Q: The target is a Halobacterial output domain-containing protein from Halalkalicoccus: MDEHSRTVDIADWEAIVSELDRFCVDGMTHVESDMAHCTIGDATIEIHADGRVAGSMPLHEFDGVIETLEFDHVGGTISAESEEITYTFRRPGETIT

The starting minibinder is: RKLIVRLKINREAINGEFYIRKDYKKNRLYVSDKYGIILELPLSIVKISKSPYYYIIEEIEEQ

Predicted complex (target, then binder):
Amino acid sequence: MDEHSRTVDIADWEAIVSELDRFCVDGMTHVESDMAHCTIGDATIEIHADGRVAGSMPLHEFDGVIETLEFDHVGGTISAESEEITYTFRRPGETIT
Amino acid sequence: RKLIVRLKINREAINGEFYIRKDYKKNRLYVSDKYGIILELPLSIVKISKSPYYYIIEEIEEQ
Repeated sequence: MDEHSRTVDIADWEAIVSELDRFCVDGMTHVESDMAHCTIGDATIEIHADGRVAGSMPLHEFDGVIETLEFDHVGGTISAESEEITYTFRRPGETIT
Repeated sequence: RKLIVRLKINREAINGEFYIRKDYKKNRLYVSDKYGIILELPLSIVKISKSPYYYIIEEIEEQ
């Protein structure tokens, strides 16, 4: 269970970087001191140490301040949550090349 | 008081690639694609607008 998904508080930057790198299979992970992002095909998710998350997909863009992230490595999703808001970034699958 | 979230959706993708559903009983707005829900937030404080290029869904926290 722990190896397939993990919920991380935005304040735990080292855990965020570790989980994002693990999530970014067959993609490109870039890490800086206050920002990390993963690019898979035309999709990018960018996570900032101050709590801002930006998602860029071919047909939509998300920008928001969040408190927790749930990495689902088997399902291929990152769920960014704040209070009553949930944004889900989905790893591009077999239908996106 | 401050912007909490913003989702910008390509305007031509609405009703083809993306679906917006309002649940007035639960006070929730859902944005989904063919794989599932991608954004969920309170309906009563959501602002929806559109431009020639985008359908914009955002929430601003009141102070």

A: Every structure and outcome here is a model's prediction, and none has been tested experimentally.

Q: In the first round, does L41→F leave binding unchanged?

A: Yes, predicted binding is about the same. L41, in the binder's fourth strand, only grazes target E84 and I85. The larger phenylalanine reaches I85, and binder L7 picks up target Y87, but the extra packing brings no clear benefit. The starting design remains the current lead.

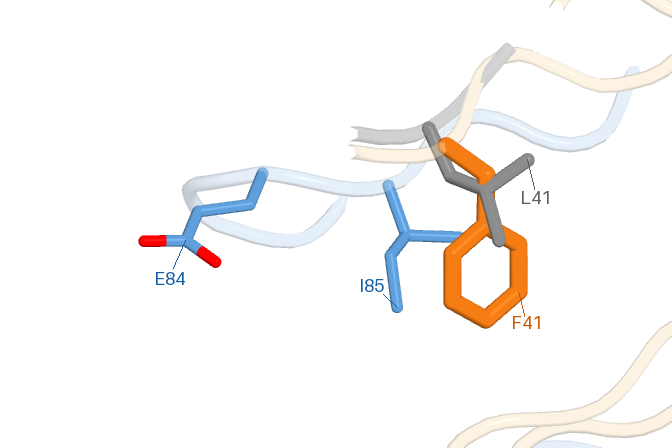
L41→F near target E84 and I85, with the old side chain gray, the new one orange and target residues blue. In every panel, a dashed line is a polar contact in that particular model; only those that persist from model to model count as bonds in the text.

Q: Where does a variant with Y35→R and L39→Q land relative to the current lead?

A: Far below it, with no reliable bound arrangement predicted. In the lead, the binder's loop residue Y35 rests against target R90 and hydrogen-bonds to it through the backbone, while L39, in the fourth strand, lies against target Y87. Arginine may repel R90, and polar glutamine may spoil a hydrophobic contact. Either could be responsible, and both are dropped.

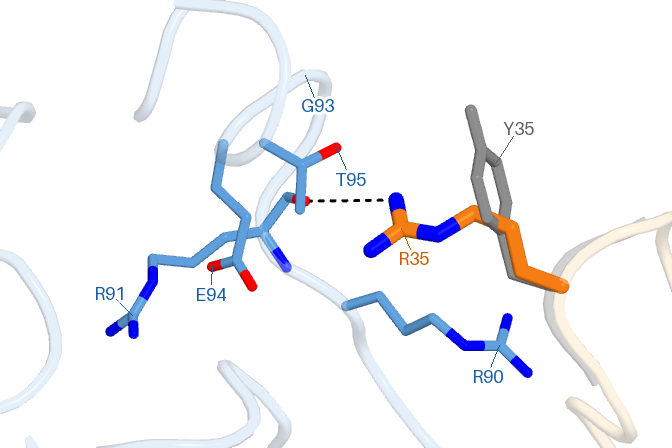
Y35→R with target R90, R91, G93, E94 and T95.

Q: How would E59→L change the binder's engagement with the target?

A: It strengthens predicted engagement. Binder position 59, in the sixth strand, touches target I85 before and after, but a hydrocarbon side chain probably suits that isoleucine better than a charged one. Binder L41 now also meets I85, and binder L39 meets target F62, suggesting a snugger hydrophobic cluster. This variant becomes the lead.

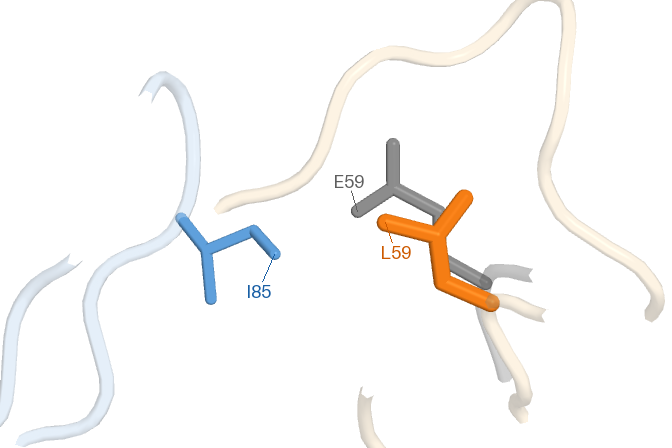
E59→L beside target I85.

Q: Is the version with L7→M and I37→L a better binder than the current lead?

A: No, they are predicted to be on par. In the binder's first strand, L7 contacts target H60 and F62; methionine keeps F62 and trades H60 for Y87. Position 37, in the fourth strand, only brushes target T88 with either residue. Both substitutions preserve hydrophobic character, and neither is kept.

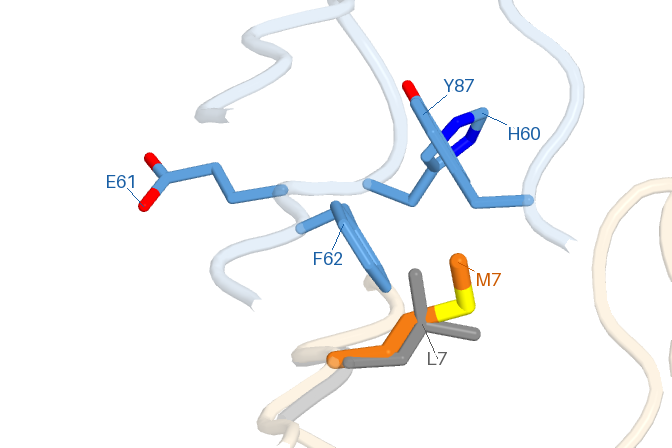
L7→M with target H60, E61, F62 and Y87.

Q: With V5→A and K50→E, is the binder tighter or looser?

A: Tighter, by prediction, and both are carried forward. V5, in the first strand, sits against target F62, G64 and I85; alanine keeps F62 and I85 but no longer reaches G64. Binder L59 shifts from target I85 to E84. Position 50, in the fifth strand, has no lasting target contact either way. A smaller residue at 5 may let the strands settle together, but the round cannot separate the two substitutions.

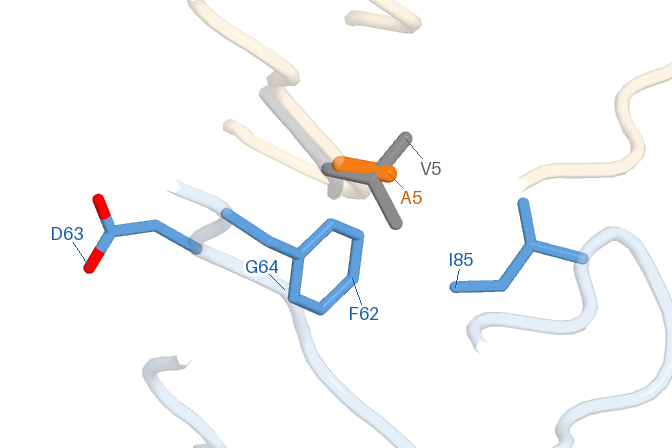
V5→A with target F62, D63, G64 and I85.

Q: Do I9→H and Y35→D together leave binding unchanged?

A: No, predicted binding goes down, and both are discarded. The binder's first-strand I9 lightly touches target L59 and H60, whereas histidine holds neither. D35 retains tyrosine's contacts with target R90. More telling, the first strand slips along its partner: binder I4 pairs with target D63 instead of V65, binder R6 pairs with E61, and binder A5 loses F62 and I85. That shift in register plausibly explains the decline.

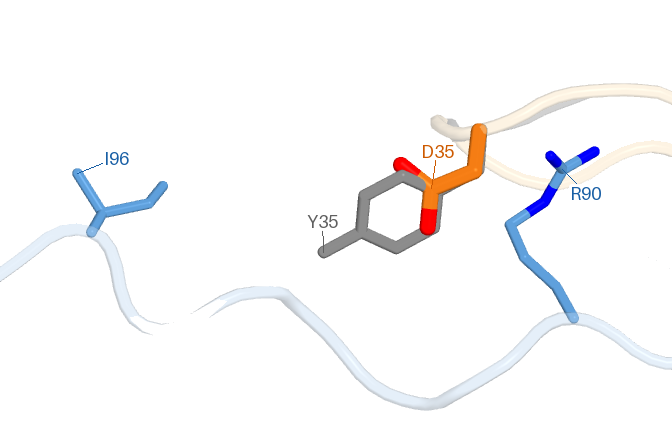
Y35→D with target R90 and I96.

Q: Where does the K8→N variant land relative to the current lead?

A: On par in the predictions, so the lead stands. This first-strand position hydrogen-bonds to target E61 backbone to backbone, which asparagine does equally well. Binder I38 gains contact with target Y87, to no evident advantage.

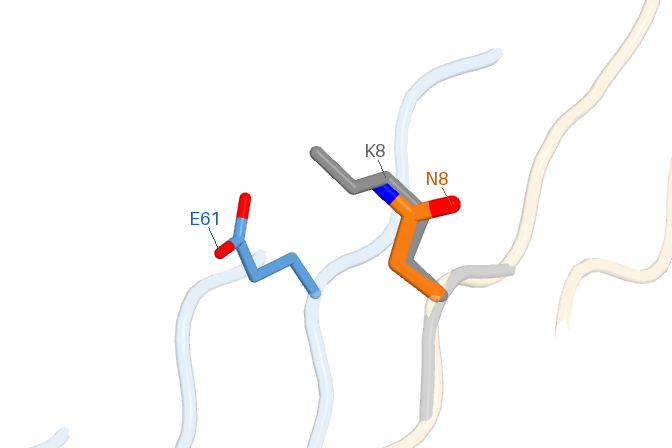
K8→N beside target E61.

Q: How would F18→W change engagement?

A: It weakens predicted engagement and is not kept. F18, in a binder loop, lies against target L59 and H60. Tryptophan retains only H60, and neighboring binder E17 loses target L59 too, although binder I38 gains target Y87. The double ring may be too bulky for the loop to sit as before.

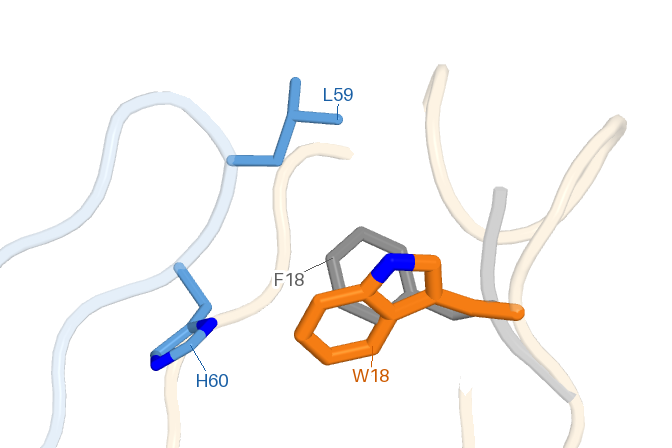
F18→W with target L59 and H60.

Q: Is the I37→P version a better binder than the current lead?

A: Yes, it is predicted to be better and becomes the lead. Isoleucine skims target T88; proline skims T88 and R90. Binder I38 gains target Y87, but it did so in the last two rounds without benefit, so contacts explain little. Proline restricts the backbone and may hold this end of the fourth strand in a shape suited to pairing.

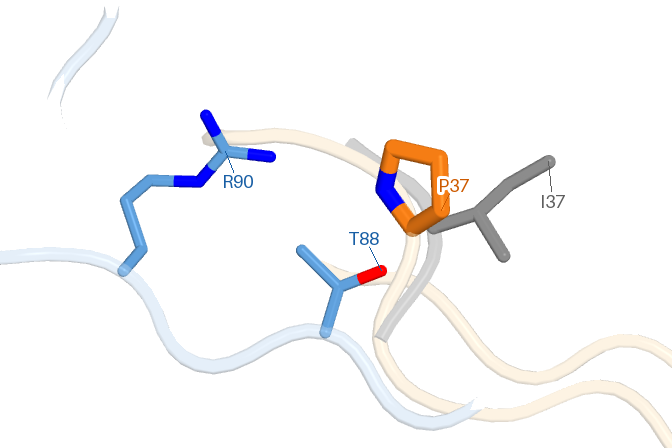
I37→P with target T88 and R90.

Q: Is the G36→R variant a tighter or a looser binder?

A: Much looser, as modelled, so glycine stays. G36, in the fourth strand, has only glancing contact with target R90. Arginine presses a positive charge against that positive side chain, and binder Y35 loses its backbone hydrogen bond to R90. Repulsion is a likely cause, perhaps compounded by losing glycine's backbone freedom.

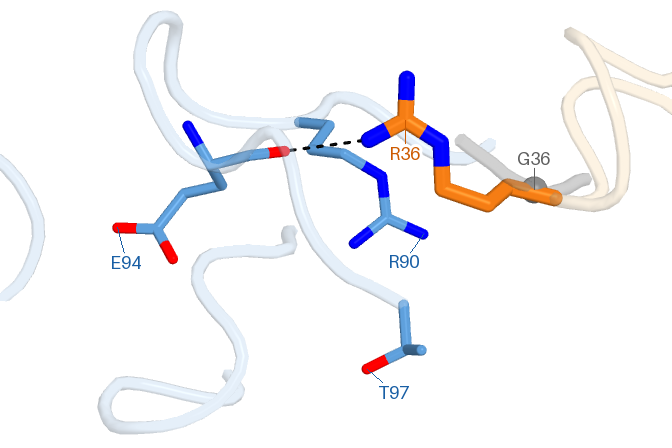
G36→R with target R90, E94 and T97.

Q: Do N10→D and F18→Y leave binding unchanged?

A: Yes, essentially unchanged in the model, and neither is adopted. First-strand D10 keeps asparagine's backbone pairing and packing with target L59. Y18 keeps phenylalanine's contacts and adds a hydrogen bond to target H60, while binder D33 forms a salt bridge with target R90. However, binder Y35 loses its hydrogen bond to R90, and binder I38 leaves H60. Gains and losses may cancel.

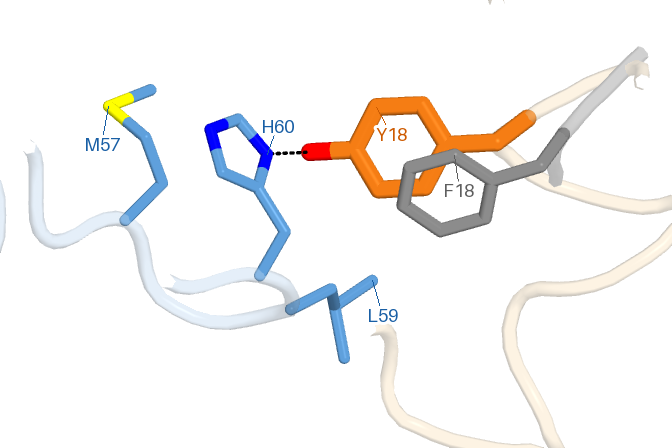
F18→Y with target M57, L59 and H60.

Q: Where does the F18→L variant land relative to the current lead?

A: Level with it, by prediction, so F18 stays. Leucine keeps target H60 and gives up target L59. Apparently this loop position needs no aromatic ring, and tryptophan's problem was more likely its bulk than its own lost contact with L59.

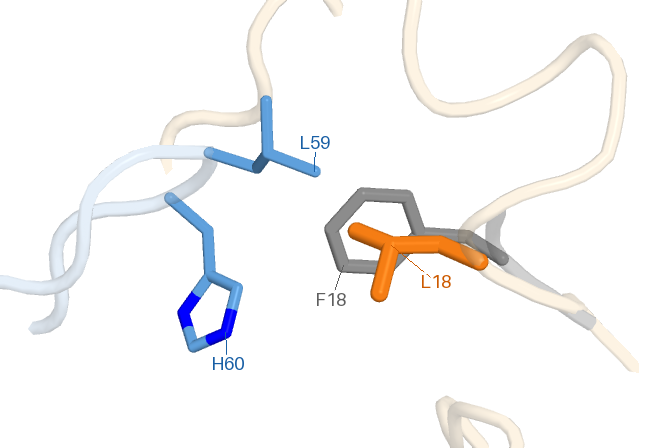
F18→L with target L59 and H60.

Q: How would Y35→D alone change engagement?

A: It leaves predicted engagement unchanged and is not kept. Aspartate preserves the loop's backbone hydrogen bond to target R90 but loses the packing against it, so tyrosine's ring seems dispensable. This points to I9→H as the trouble in round six, although the lead has since gained P37.

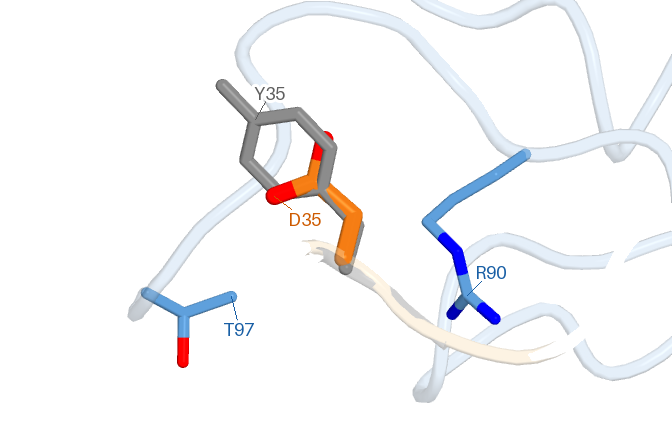
Y35→D with target R90 and T97.

Q: Is the version with N27→D and V46→A a better binder than the current lead?

A: No, the two are computed to be comparable, and the lead stands. These positions, in the binder's third and fifth strands, make no persistent contact with the target before or after, which fits the lack of effect.

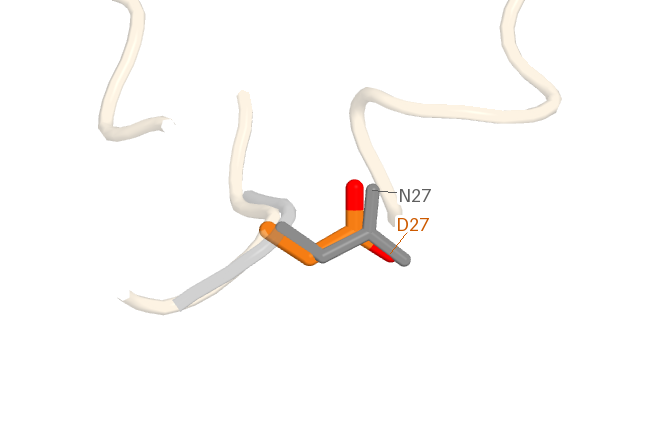
N27→D, with no target residue close enough to be drawn.

Q: Is the A5→L variant tighter or looser?

A: Looser, in the predictions, so alanine stays. Leucine touches the same target residues, F62 and I85, but binder L41 loses I85 while binder L59 regains it. A large side chain on the first strand seems to crowd this cluster. That fits the earlier gain when valine gave way to alanine, without proving its cause.

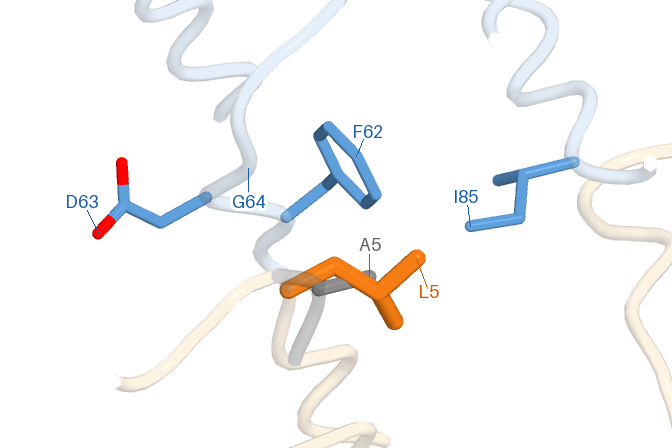
A5→L with target F62, D63, G64 and I85.

Q: Do A13→I and R28→K leave binding unchanged?

A: No, predicted binding falls, and both are dropped. Binder loop position 13 touches target L59 with either residue, but binder N10 stops packing there, possibly crowded out by isoleucine. In the third strand, R28 hydrogen-bonds to the backbone of target E84, while the shorter lysine finds no stable partner. Either loss could matter.

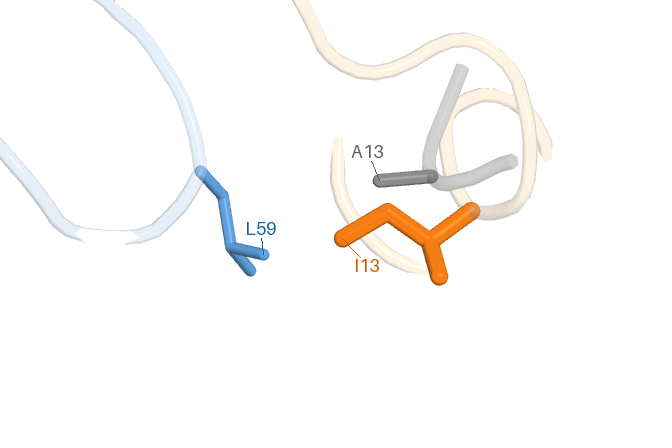
A13→I beside target L59.

Q: Where does a variant with P37→I and E50→K land relative to the current lead?

A: Below it in predicted binding, so P37 and E50 remain. Both substitutions restore starting residues. Isoleucine grazes target T88 but no longer R90, and binder I38 loses target Y87. Position 50 still has no regular target contact. Since proline helped on its own, removing it could account for the drop, leaving the value of E50 unresolved.

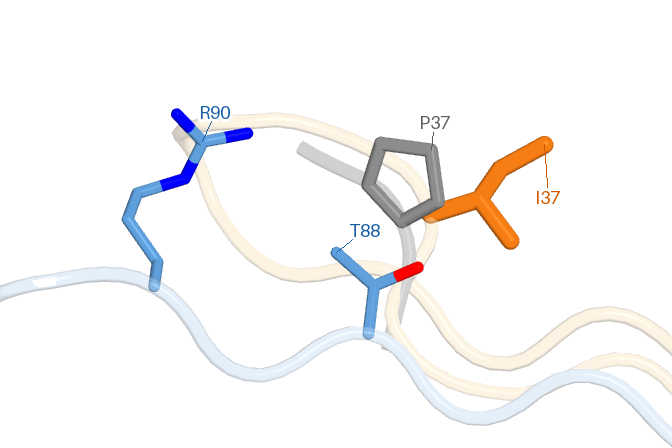
P37→I with target T88 and R90.

Q: How would I9→L change engagement?

A: Predicted engagement stays about the same, and I9 is retained. Both side chains lightly touch target L59 and H60 from the first strand. Alongside the histidine variant, this suggests that aliphatic character matters here more than exact branching.

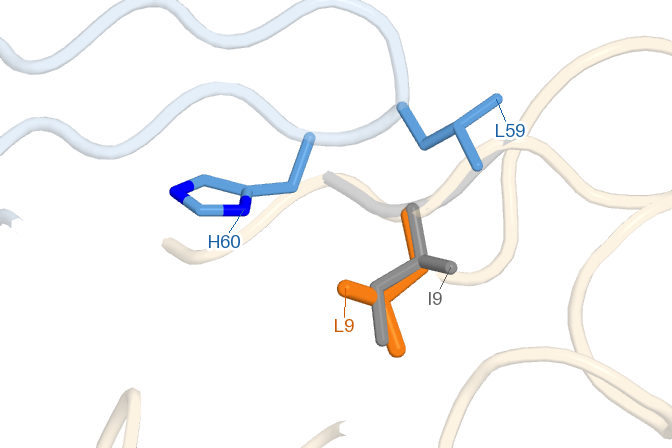
I9→L with target L59 and H60.

Q: Is the R6→K version a better binder than the current lead?

A: No, it is predicted to be poorer, and arginine stays. Both residues carry a positive charge and make the same first-strand backbone hydrogen bond with target D63. The contacts do not explain the difference.

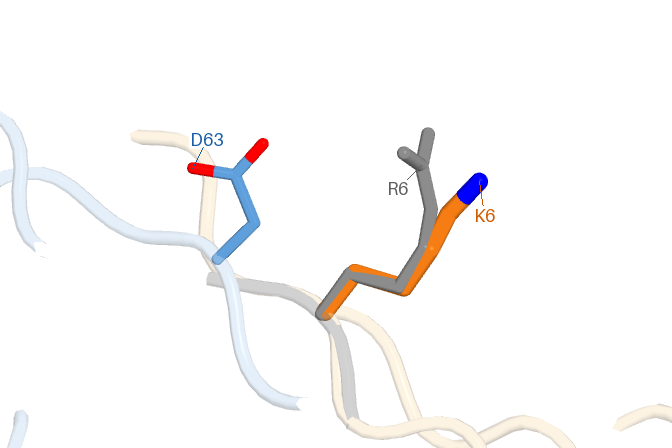
R6→K beside target D63.

Q: Which design is best overall?

A: The lead from round nine, carrying V5→A, I37→P, K50→E and E59→L. It is predicted to bind far better than the starting design, with a confidently modelled interface.

Its sequence is: RKLIARLKINREAINGEFYIRKDYKKNRLYVSDKYGPILELPLSIVKISESPYYYIIELIEEQ

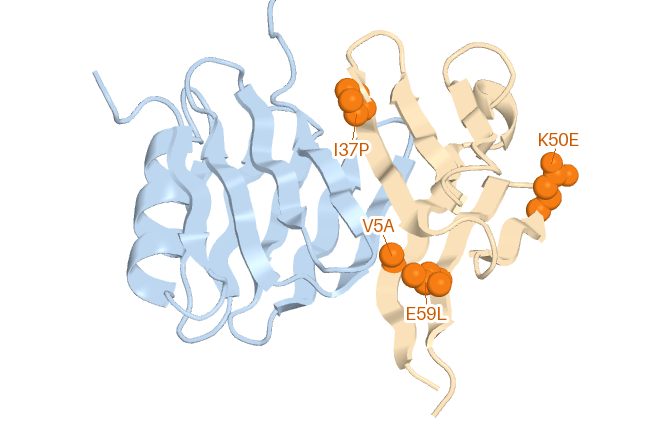
The final complex, with the target pale blue, the binder pale orange and side chains that differ from the start as orange spheres.

Q: What does this target want from a binder?

A: The predictions favor backbone pairing along two stretches of the target. Binder I4, R6, K8 and N10 pair with target V65, D63, E61 and L59, while binder I38 and E40 pair with target T88 and T86.

Between these, they favor hydrophobic side chains that fit without crowding. Binder A5, L7, I38, L39 and L41 cover target H60, F62, I85 and Y87, with alanine preferred to leucine at 5. At binder position 59, near target E84 and I85, leucine does better than glutamate. Beside target L59 and H60, binder position 18 accepts phenylalanine or leucine, and position 9 isoleucine or leucine.

Near target R90, the models favor glycine at binder position 36 and proline at 37, with tyrosine or aspartate at 35. They prefer arginine to lysine at 6, and possibly at 28, where it reaches the backbone of target E84.

The predictions argue against added positive charge next to target R90, excess bulk at binder positions 5 and 18, and changes that shift the first strand out of register. Histidine at 9, isoleucine at 13 and glutamine at 39 are also suspect, though each appears only alongside another substitution.